Researcher: The target is a GspS/AspS pilotin family protein from Vibrio, and the binder is a nanobody. Residues are numbered sequentially along each chain.

Target sequence: MPQDLGALTLVGAKSKANIVTLVLVKKKTVDMDRLVARVTVSFCENIEIRPLLEYGISYRIFTLGKNDKVENINVVSLAKCSS

Starting binder sequence: EVQLVESGGGLVQAGDSLRLSCTASGRIDSDDTIAWFRQAPGKEREFVSVIRWGDGRTDYADSVRGRFSISADSAKNTVYLQMNSLKPEDTAVYYCAVTDIEIFYGRYDEGLFDHWGQGTQVTVSS

A model of the two together, with the target as the first chain:
């Protein structure tokens, strides 16, 4: 079910092999670039997600904006966390 | 790799019916979603209709609901779009596309679809 987590609501998902795909809807008042950066850091530092990244799981995150158009695709893997 | 080929487009008059076909080469999994999109000249490509391959769940854009019907024939690896009560506003190139993302409700943006056909032209004269 979609959850209102401030700037993002989950509206789609898929899990296959080692890739988890998430489809999120952003609220209109949020800068996309800053949101993407915050999501990346949040995943890398989350106590439950970080071990999954270390196990080899990757997250493919679609962010939908106005009119439900895809505005960003962000892939978070462990490699992205070392920056 | 799946490849999609649309057919059945043509020139018709307002009020007529037309049936489009989308035939897949290659494997379609039960959790795949096949959709029709359309693009009128000078406009962005827009969602028309969708069917989930395995359970046959469907959805429609509001502009076509009640007039268009999507269906599948798994034996022929084919999805159909039955278009009734056609209007000049339905004039467009119609594309079929497939995705393996489960979309919970009403969010069928073209960017979520991985594979696309080349399209078939539908022209509705007034």
């Amino acid at each position: 079910m979609p959850q209102d987590l401030g700037a993002l609501t989950l509206v789609g998902a898929k899990s296959k092999a080692n890739i988890v795909t998430l489809v999120l809807v952003k609220k209109k008042t949020v800068d996309m670039d800053r949101l993407v950066a915050r999501v990346t850091v949040s995943f890398c530092e989350n106590i439950e997600i970080r071990p999954l990244l270390e196990y080899g799981i990757s997250y493919r995150i679609f962010t939908l904006g106005k009119n439900d158009k895809v505005e960003n695709i962000n892939v978070v893997s462990l490699a992205k966390c070392s920056s | 790799e799946v490849q999609l080929v649309e057919s059945g487009g043509g020139l018709v008059q307002a009020g007529d019916s037309l049936r489009l076909s989308c035939t897949a080469s290659g494997r379609i999994d039960s959790d795949d979603t096949i959709a029709w999109f359309r693009q009128a000249p000078g406009k962005e490509r827009e969602f028309v209709s969708v069917i989930r391959w395995g359970d046959g769940r469907t959805d429609y854009a509001d502009s076509v609901r009640g007039r268009f019907s999507i269906s599948a024939d798994s034996a022929k690896n084919t999805v159909y779009l039955q278009m009734n009560s056609l209007k000049p506003e339905d004039t467009a190139v119609y594309y079929c596309a497939v995705t393996d993302i489960e979309i919970f409700y009403g969010r069928y943006d073209e960017g979520l679809f991985d594979h696309w056909g080349q399209g078939t032209q539908v022209t509705v004269s007034s």

All structures and changes in binding discussed here are computed predictions, not measurements. The starting binder is the first parent. Take the variant with D100S and G106R, both in CDR3: do these mutations weaken predicted binding?

Modeller: No, predicted binding looks about unchanged, so the parent stays. The model settles on no reliable pose for either the parent or the variant. The contacts therefore can't say what D100 or G106 does here, or why serine and arginine make so little difference.

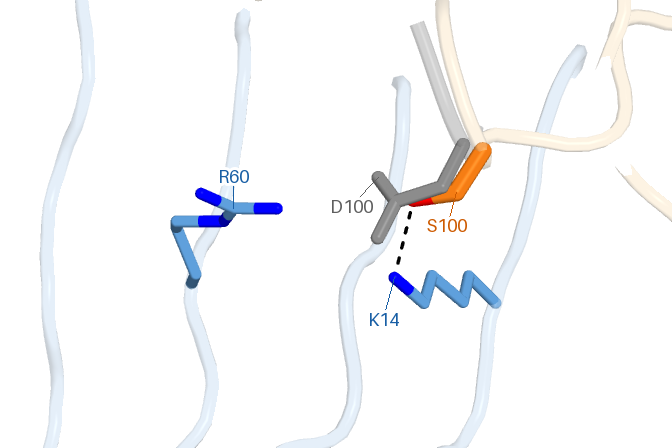
The D100S mutation, with the old side chain in gray, the new one in orange and the target's K14 and R60 in blue. These views use one predicted model apiece and draw its polar contacts as dashes; the text counts only contacts that most of the models share.

Researcher: How does the I103P and L112D variant, again in CDR3, stack up against the parent on predicted binding?

Modeller: Behind it, so the parent is kept. There is still no trustworthy pose on either side of the comparison, so no contact explains the loss. One possible reason is general chemistry: proline stiffens a loop, and aspartate puts a charge where a greasy leucine was. The two mutations came together, so neither can be singled out.

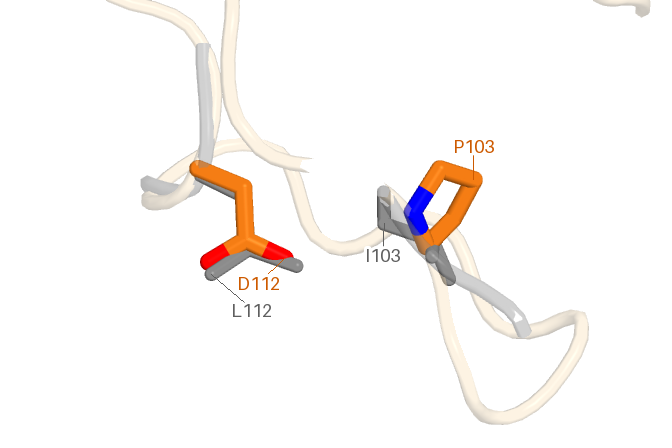
The I103P and L112D mutations, with the old binder laid onto the new pose and no target residue close enough to be drawn.

Researcher: Next come Y105R and R107Y, two more CDR3 mutations. Label this variant as gain, loss or neutral with respect to predicted binding.

Modeller: Gain, and a large one; this variant becomes the parent. The model now places the loop on the target. The binder's Y107 lies against the target's V11, V25, L64 and D68, while R105 has no lasting contact. A likely reason is that tyrosine suits this mostly greasy patch better than charged arginine does. Still, the prediction covers both mutations at once.

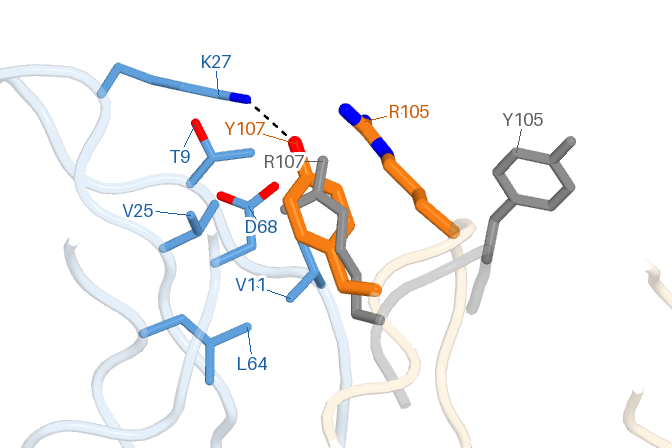
The Y105R and R107Y mutations, drawn with the target's T9, V11, V25, K27, L64 and D68.

Researcher: How would you describe the impact of D31G in CDR1 and D109M in CDR3 on predicted binding?

Modeller: Strongly negative, most likely, and the parent stays. In the parent, the binder's D31 forms a salt bridge with the target's K14. D109 forms another with K69, rests against K69 and V70, and its side chain hydrogen-bonds to the backbone of V70. The variant has no dependable pose. Glycine and methionine carry no charge, so both salt bridges become impossible, which probably contributes.

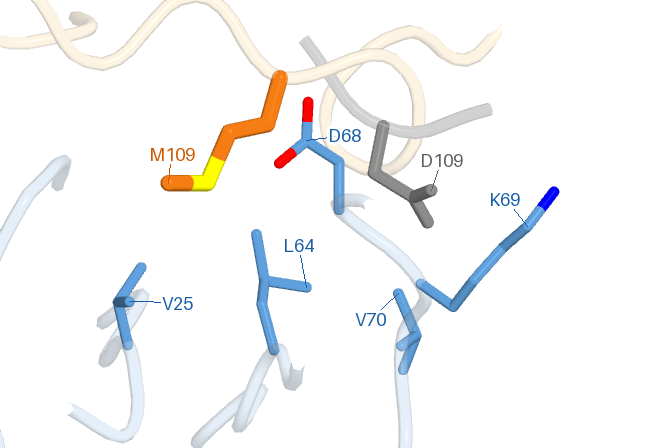
The D109M mutation, drawn with the target's V25, L64, D68, K69 and V70.

Researcher: Do D100L and D109Q, both in CDR3, weaken predicted binding?

Modeller: Yes, by a wide margin, so the parent stays. The parent's D100 only grazes the target's K14 and R60, whereas D109 has the salt bridge to K69 and the hydrogen bond to V70's backbone. With both mutations, no pose can be relied on. Glutamine is polar but uncharged, so polarity alone may not be enough at 109, though D100L could share the blame.

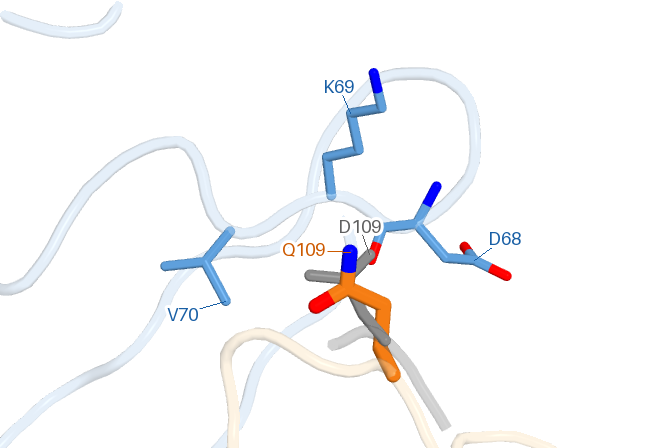
The D109Q mutation, drawn with the target's D68, K69 and V70.

Researcher: How does the variant with D31T in CDR1 and D109L in CDR3 stack up against the parent on predicted binding?

Modeller: Far behind it; the parent is unchanged. The parent pairs D31 with the target's K14 and D109 with K69, and the variant leaves no clear pose in which to look for replacements. Threonine and leucine are both neutral, so the likeliest reason is again the missing negative charge facing the lysines. Which mutation costs more is not resolved.

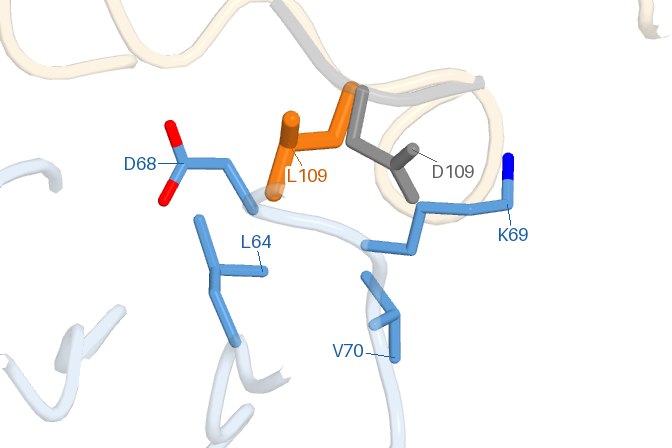
The D109L mutation, with the variant laid onto the earlier design's pose and the target's L64, D68, K69 and V70 drawn.

Researcher: Label the variant with D29W in CDR1 and D109A in CDR3 as gain, loss or neutral with respect to predicted binding.

Modeller: Loss, a plain one rather than a very large one, and the parent stays. The parent's D29 forms a salt bridge with the target's K16; W29 finds no stable partner. A109 now leans on L64, giving up D109's salt bridge to K69 and its hydrogen bond to V70. The binder's D100 gains contact with K14. Losing two charge pairs probably outweighs these small additions.

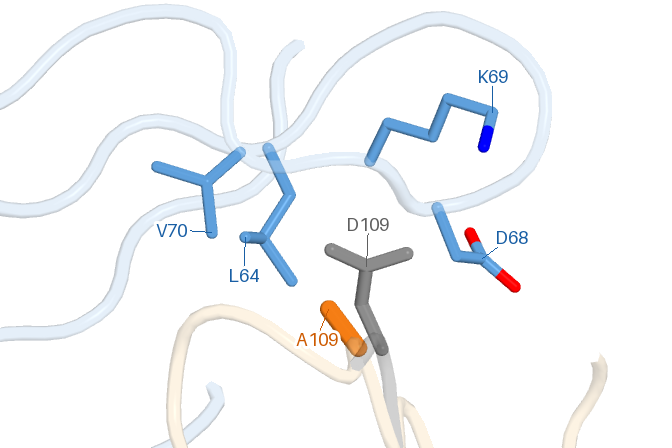
The D109A mutation, drawn with the target's L64, D68, K69 and V70.

Researcher: How would you describe the impact of T33S in CDR1 and F104K in CDR3 on predicted binding?

Modeller: Positive, most likely, and this variant becomes the parent. F104 sat against the target's L10, V11 and G12; K104 touches only V11 but keeps the backbone-to-backbone hydrogen bond with it. That bond doesn't use the side chain, which may be why lysine is tolerated. Position 33 has no lasting contact before or after. Nearby, the binder's I101 gains contact with G12 and A13, which may help, but the contacts don't fully explain the improvement.

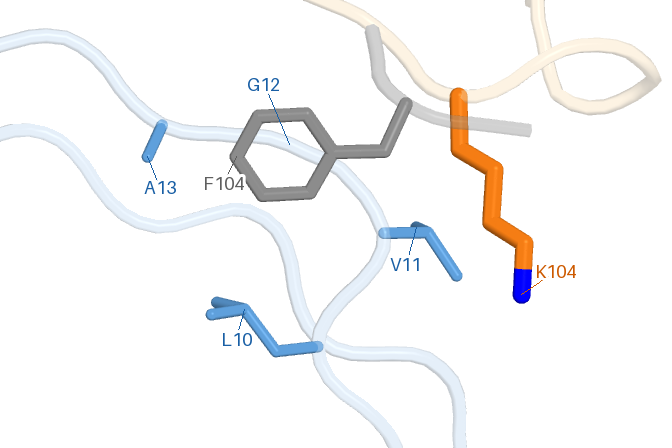
The F104K mutation, drawn with the target's L10, V11, G12 and A13.

Researcher: Do E102Q and I103L, neighbours in CDR3, weaken predicted binding?

Modeller: No, it comes out about level, so the parent is kept. Position 102 holds the target's A13 through a backbone-to-backbone hydrogen bond, which survives the change to glutamine. L103 makes only light contact with V11, G12 and V23, much as I103 did with V11 and G12. L112 gains contact with L64, yet the salt bridges from D29 to K16, D31 to K14 and E110 to K69 disappear. The contacts don't show why losing those costs so little.

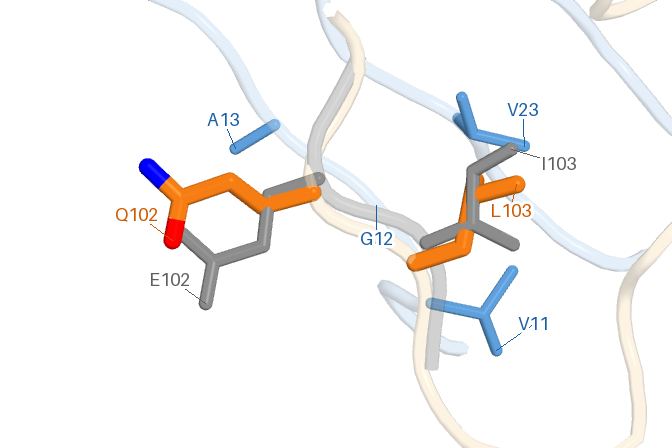
The E102Q and I103L mutations, drawn with the target's V11, G12, A13 and V23.

Researcher: How does the I103T and G111W variant, both in CDR3, stack up against the parent on predicted binding?

Modeller: Far behind it, so the parent stays. Locally there is more contact: T103 meets the target's G12 and V23, while W111 and D109 both touch V70. Elsewhere, I101 lets go of G12 and A13, and D29 loses its salt bridge to K16. Tryptophan is far larger than glycine, so it may push the loop out of place, but I103T changed at the same time.

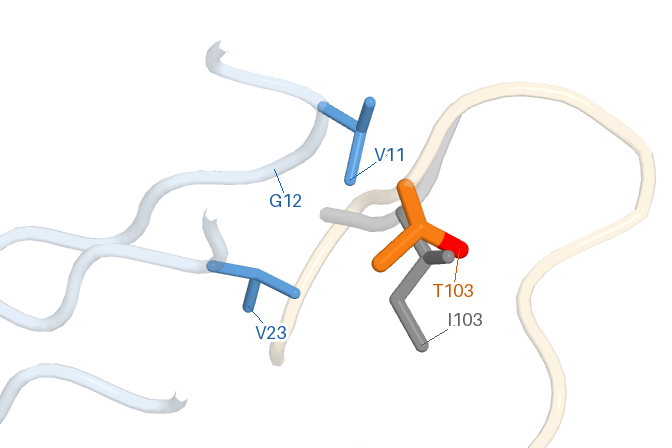
The I103T mutation, drawn with the target's V11, G12 and V23.

Researcher: Label the variant with D31E in CDR1 and I101W in CDR3 as gain, loss or neutral with respect to predicted binding.

Modeller: Loss, a large one; the parent is unchanged. In the parent, I101 is surrounded by the target's G12, A13, T21, V23 and F62, and D31 pairs with K14. The variant yields no convincing pose. D31E keeps the negative charge, so lost charge can't be the reason. Tryptophan may simply be too big for the space isoleucine fills, though glutamate's extra length can't be ruled out.

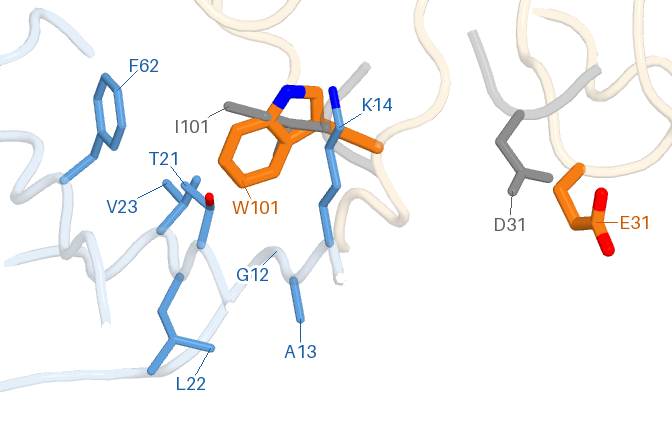
The D31E and I101W mutations, drawn with the target's G12, A13, K14, T21, L22, V23 and F62.

Researcher: How would you describe the impact of G111F and L112W, side by side in CDR3, on predicted binding?

Modeller: Strongly negative, most likely, and the parent stays. L112 rests against the target's V23, F62 and V70, while G111 just grazes F62 and V70. No pose holds up once both are replaced. Both new side chains are greasy, so the problem is more likely bulk than polarity. The pair can't be separated.

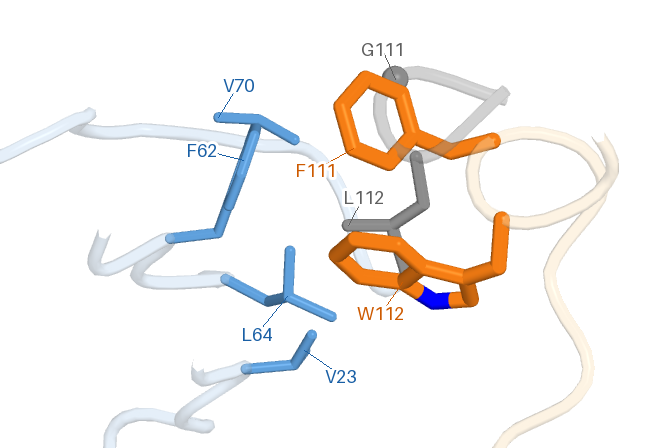
The G111F and L112W mutations, drawn with the target's V23, F62, L64 and V70.

Researcher: Do I103F and D109W, both in CDR3, weaken predicted binding?

Modeller: Yes, heavily, and the parent is kept. I103 only skims the target's V11 and G12, but D109 has its salt bridge to K69 and its side-chain hydrogen bond to V70's backbone. The variant has no credible pose. Tryptophan is large and uncharged, so it can't replace the salt bridge, which is a probable part of the loss; I103F may add to it.

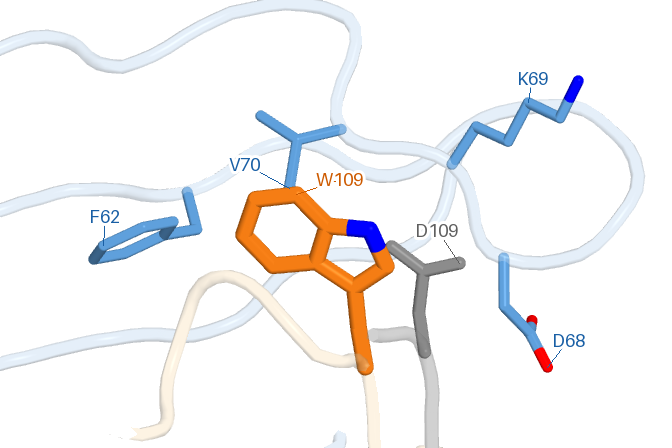
The D109W mutation, drawn with the target's F62, D68, K69 and V70.

Researcher: How does the D100Y and Y107W variant, again in CDR3, stack up against the parent on predicted binding?

Modeller: Far behind it, so the parent stays. Y107 lies along the target's V11, V25, L64 and D68, and D100 lightly touches K14 and R60. The variant gives no firm pose. Tryptophan is aromatic too, so an aromatic ring alone may not be enough at 107; its larger size may be a problem. D100Y also removes a negative charge near K14 and R60.

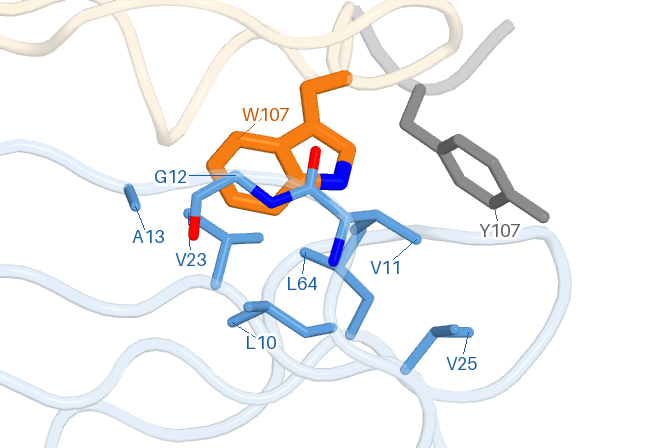
The Y107W mutation, with the variant laid onto the earlier design's pose and the target's L10, V11, G12, A13, V23, V25 and L64 drawn.

Researcher: Label the variant with D29H in CDR1 and L112P in CDR3 as gain, loss or neutral with respect to predicted binding.

Modeller: Loss, again large, and the parent is unchanged. H29 has no lasting contact, so D29's salt bridge to the target's K16 is gone. P112 only brushes V23, F62 and V70, where L112 sat firmly, and I101 loses V23 and F62. D109 gains contact with V70, and the backbone of framework residue R45 hydrogen-bonds to K69, without rescuing the prediction. Weaker greasy contact is the likely reason, alongside the lost charge pair.

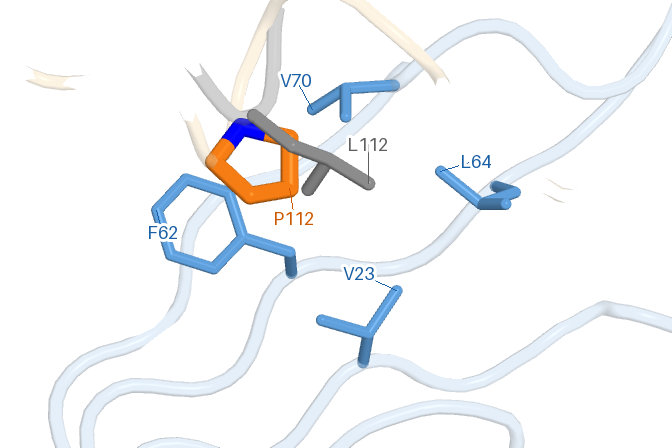
The L112P mutation, drawn with the target's V23, F62, L64 and V70.

Researcher: How would you describe the impact of Y107R and D109F, both in CDR3, on predicted binding?

Modeller: Strongly negative, most likely, so the parent stays. Y107 covers the target's V11, V25, L64 and D68, and D109 pairs with K69. The variant has no secure pose. Arginine brings charge to a mostly greasy patch, while phenylalanine removes charge beside a lysine, so both changes plausibly hurt. Their shares remain unknown.

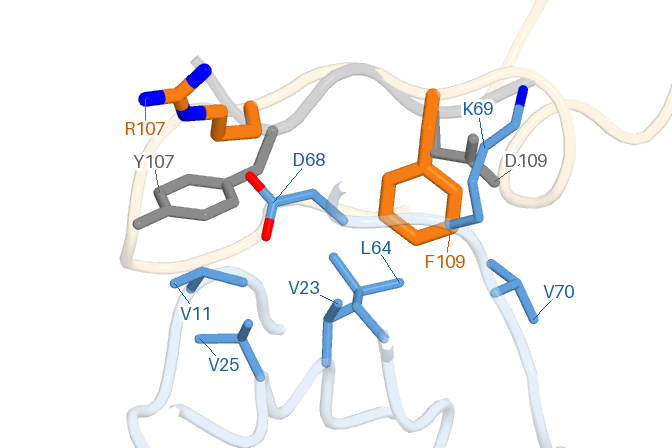
The Y107R and D109F mutations, with the variant laid onto the earlier design's pose and the target's V11, V23, V25, L64, D68, K69 and V70 drawn.

Researcher: Do D100S and G106P, tried in CDR3 of the current parent, weaken predicted binding?

Modeller: Yes, by a large margin, and the parent is kept. S100 still grazes the target's K14 but no longer R60. G106 lightly touched D68; P106 has no stable contact, and I101 loses A13. These are small changes for so large a loss, so the contacts don't really account for it. Proline's rigidity in place of flexible glycine is a possible cause.

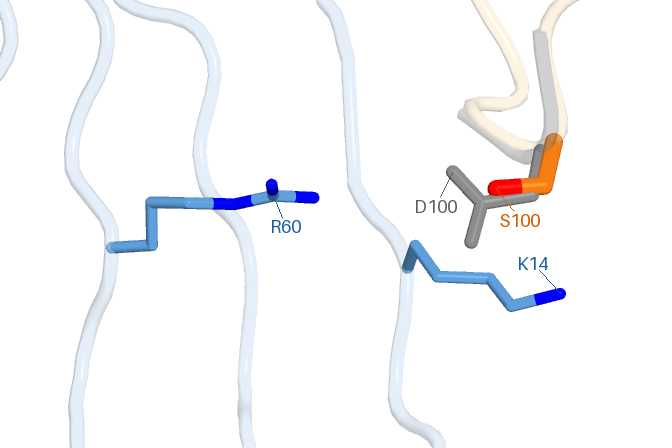
The D100S mutation, drawn with the target's K14 and R60.

Researcher: How does the I103V and G111A variant, both in CDR3, stack up against the parent on predicted binding?

Modeller: Behind it, plainly but not drastically, so the parent stays. V103 settles on the target's G12, and A111 and D109 both reach V70. Meanwhile I101 loses G12, A13 and V23. Both mutations are small in size, yet they may shift the loop enough to loosen I101. Which one does so is unclear.

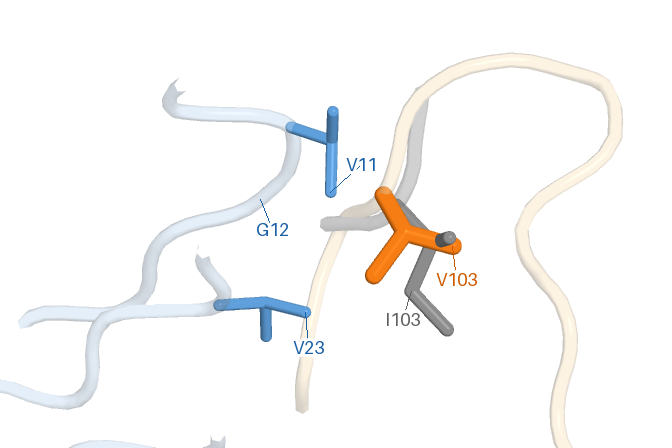
The I103V mutation, drawn with the target's V11, G12 and V23.

Researcher: Label the I101R and Y107F variant, both in CDR3, as gain, loss or neutral with respect to predicted binding.

Modeller: Loss, a large one, and the parent is unchanged. I101 sits among the target's G12, A13, T21, V23 and F62, and Y107 against V11, V25, L64 and D68. The variant has no reliable pose. Arginine's charge probably suits the greasy surroundings of 101 poorly. Phenylalanine differs from tyrosine only by a hydroxyl, so that group may matter, but this variant can't isolate it.

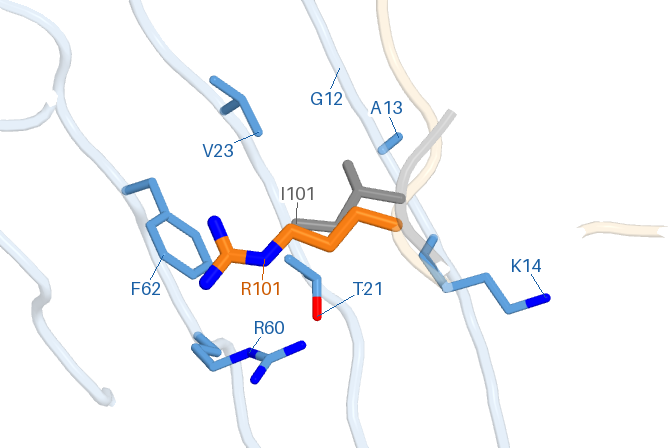
The I101R mutation, with the variant laid onto the earlier design's pose and the target's G12, A13, K14, T21, V23, R60 and F62 drawn.

Researcher: Which design is best overall, and how does it differ from the starting binder?

Modeller: The best is the variant that brought in T33S and F104K on top of Y105R and R107Y. It is predicted to bind far better than the starting binder, with moderate confidence in its interface. Whether it really binds is unknown.

Final binder sequence: EVQLVESGGGLVQAGDSLRLSCTASGRIDSDDSIAWFRQAPGKEREFVSVIRWGDGRTDYADSVRGRFSISADSAKNTVYLQMNSLKPEDTAVYYCAVTDIEIKRGYYDEGLFDHWGQGTQVTVSS

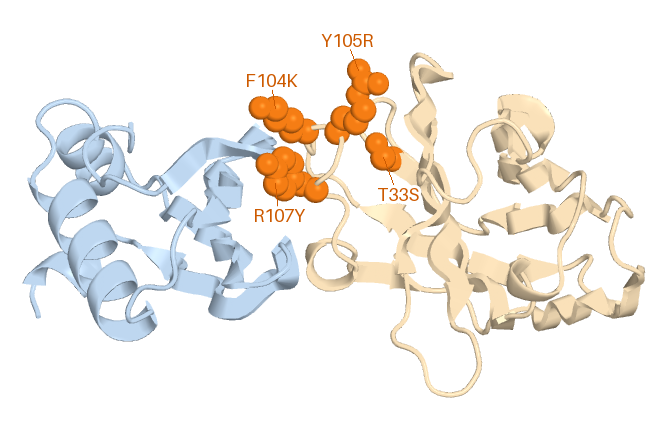
The whole final complex, with the target in pale blue, the binder in pale orange and the side chains that differ from the start as orange spheres.

Researcher: So what does this target want from a binder?

Modeller: The predictions favor a CDR3 that combines greasy contact with well-placed negative charge. I101 and L112 cover the target's V23 and F62, and Y107 covers V11, V25 and L64. Arginine or tryptophan at 101, and aspartate, tryptophan or proline at 112, all came with predicted losses. So did tryptophan, phenylalanine and arginine at 107, which favors keeping tyrosine itself.

Position 109 gives the most consistent signal. Aspartate pairs with K69 and holds V70's backbone, and all six replacements, whether greasy, polar or small, came with losses. Each had a partner mutation, so this is strong suspicion, not proof.

D29 and D31 add salt bridges to K16 and K14, and E44 and E110 add more to K69. Negative charge looks useful there but perhaps not essential: the E102Q and I103L variant lost three of these bridges and stayed level.

At 102 and 104 the backbone does much of the holding, so the side chain seems freer: glutamine at 102 was level, and lysine at 104 came with a gain. Glycine looks safest at 111, since alanine, phenylalanine and tryptophan all accompanied losses. Proline is best avoided at 103, 106 and 112. Because the mutations were made in pairs, testing them singly would be the way to firm up any of these lessons.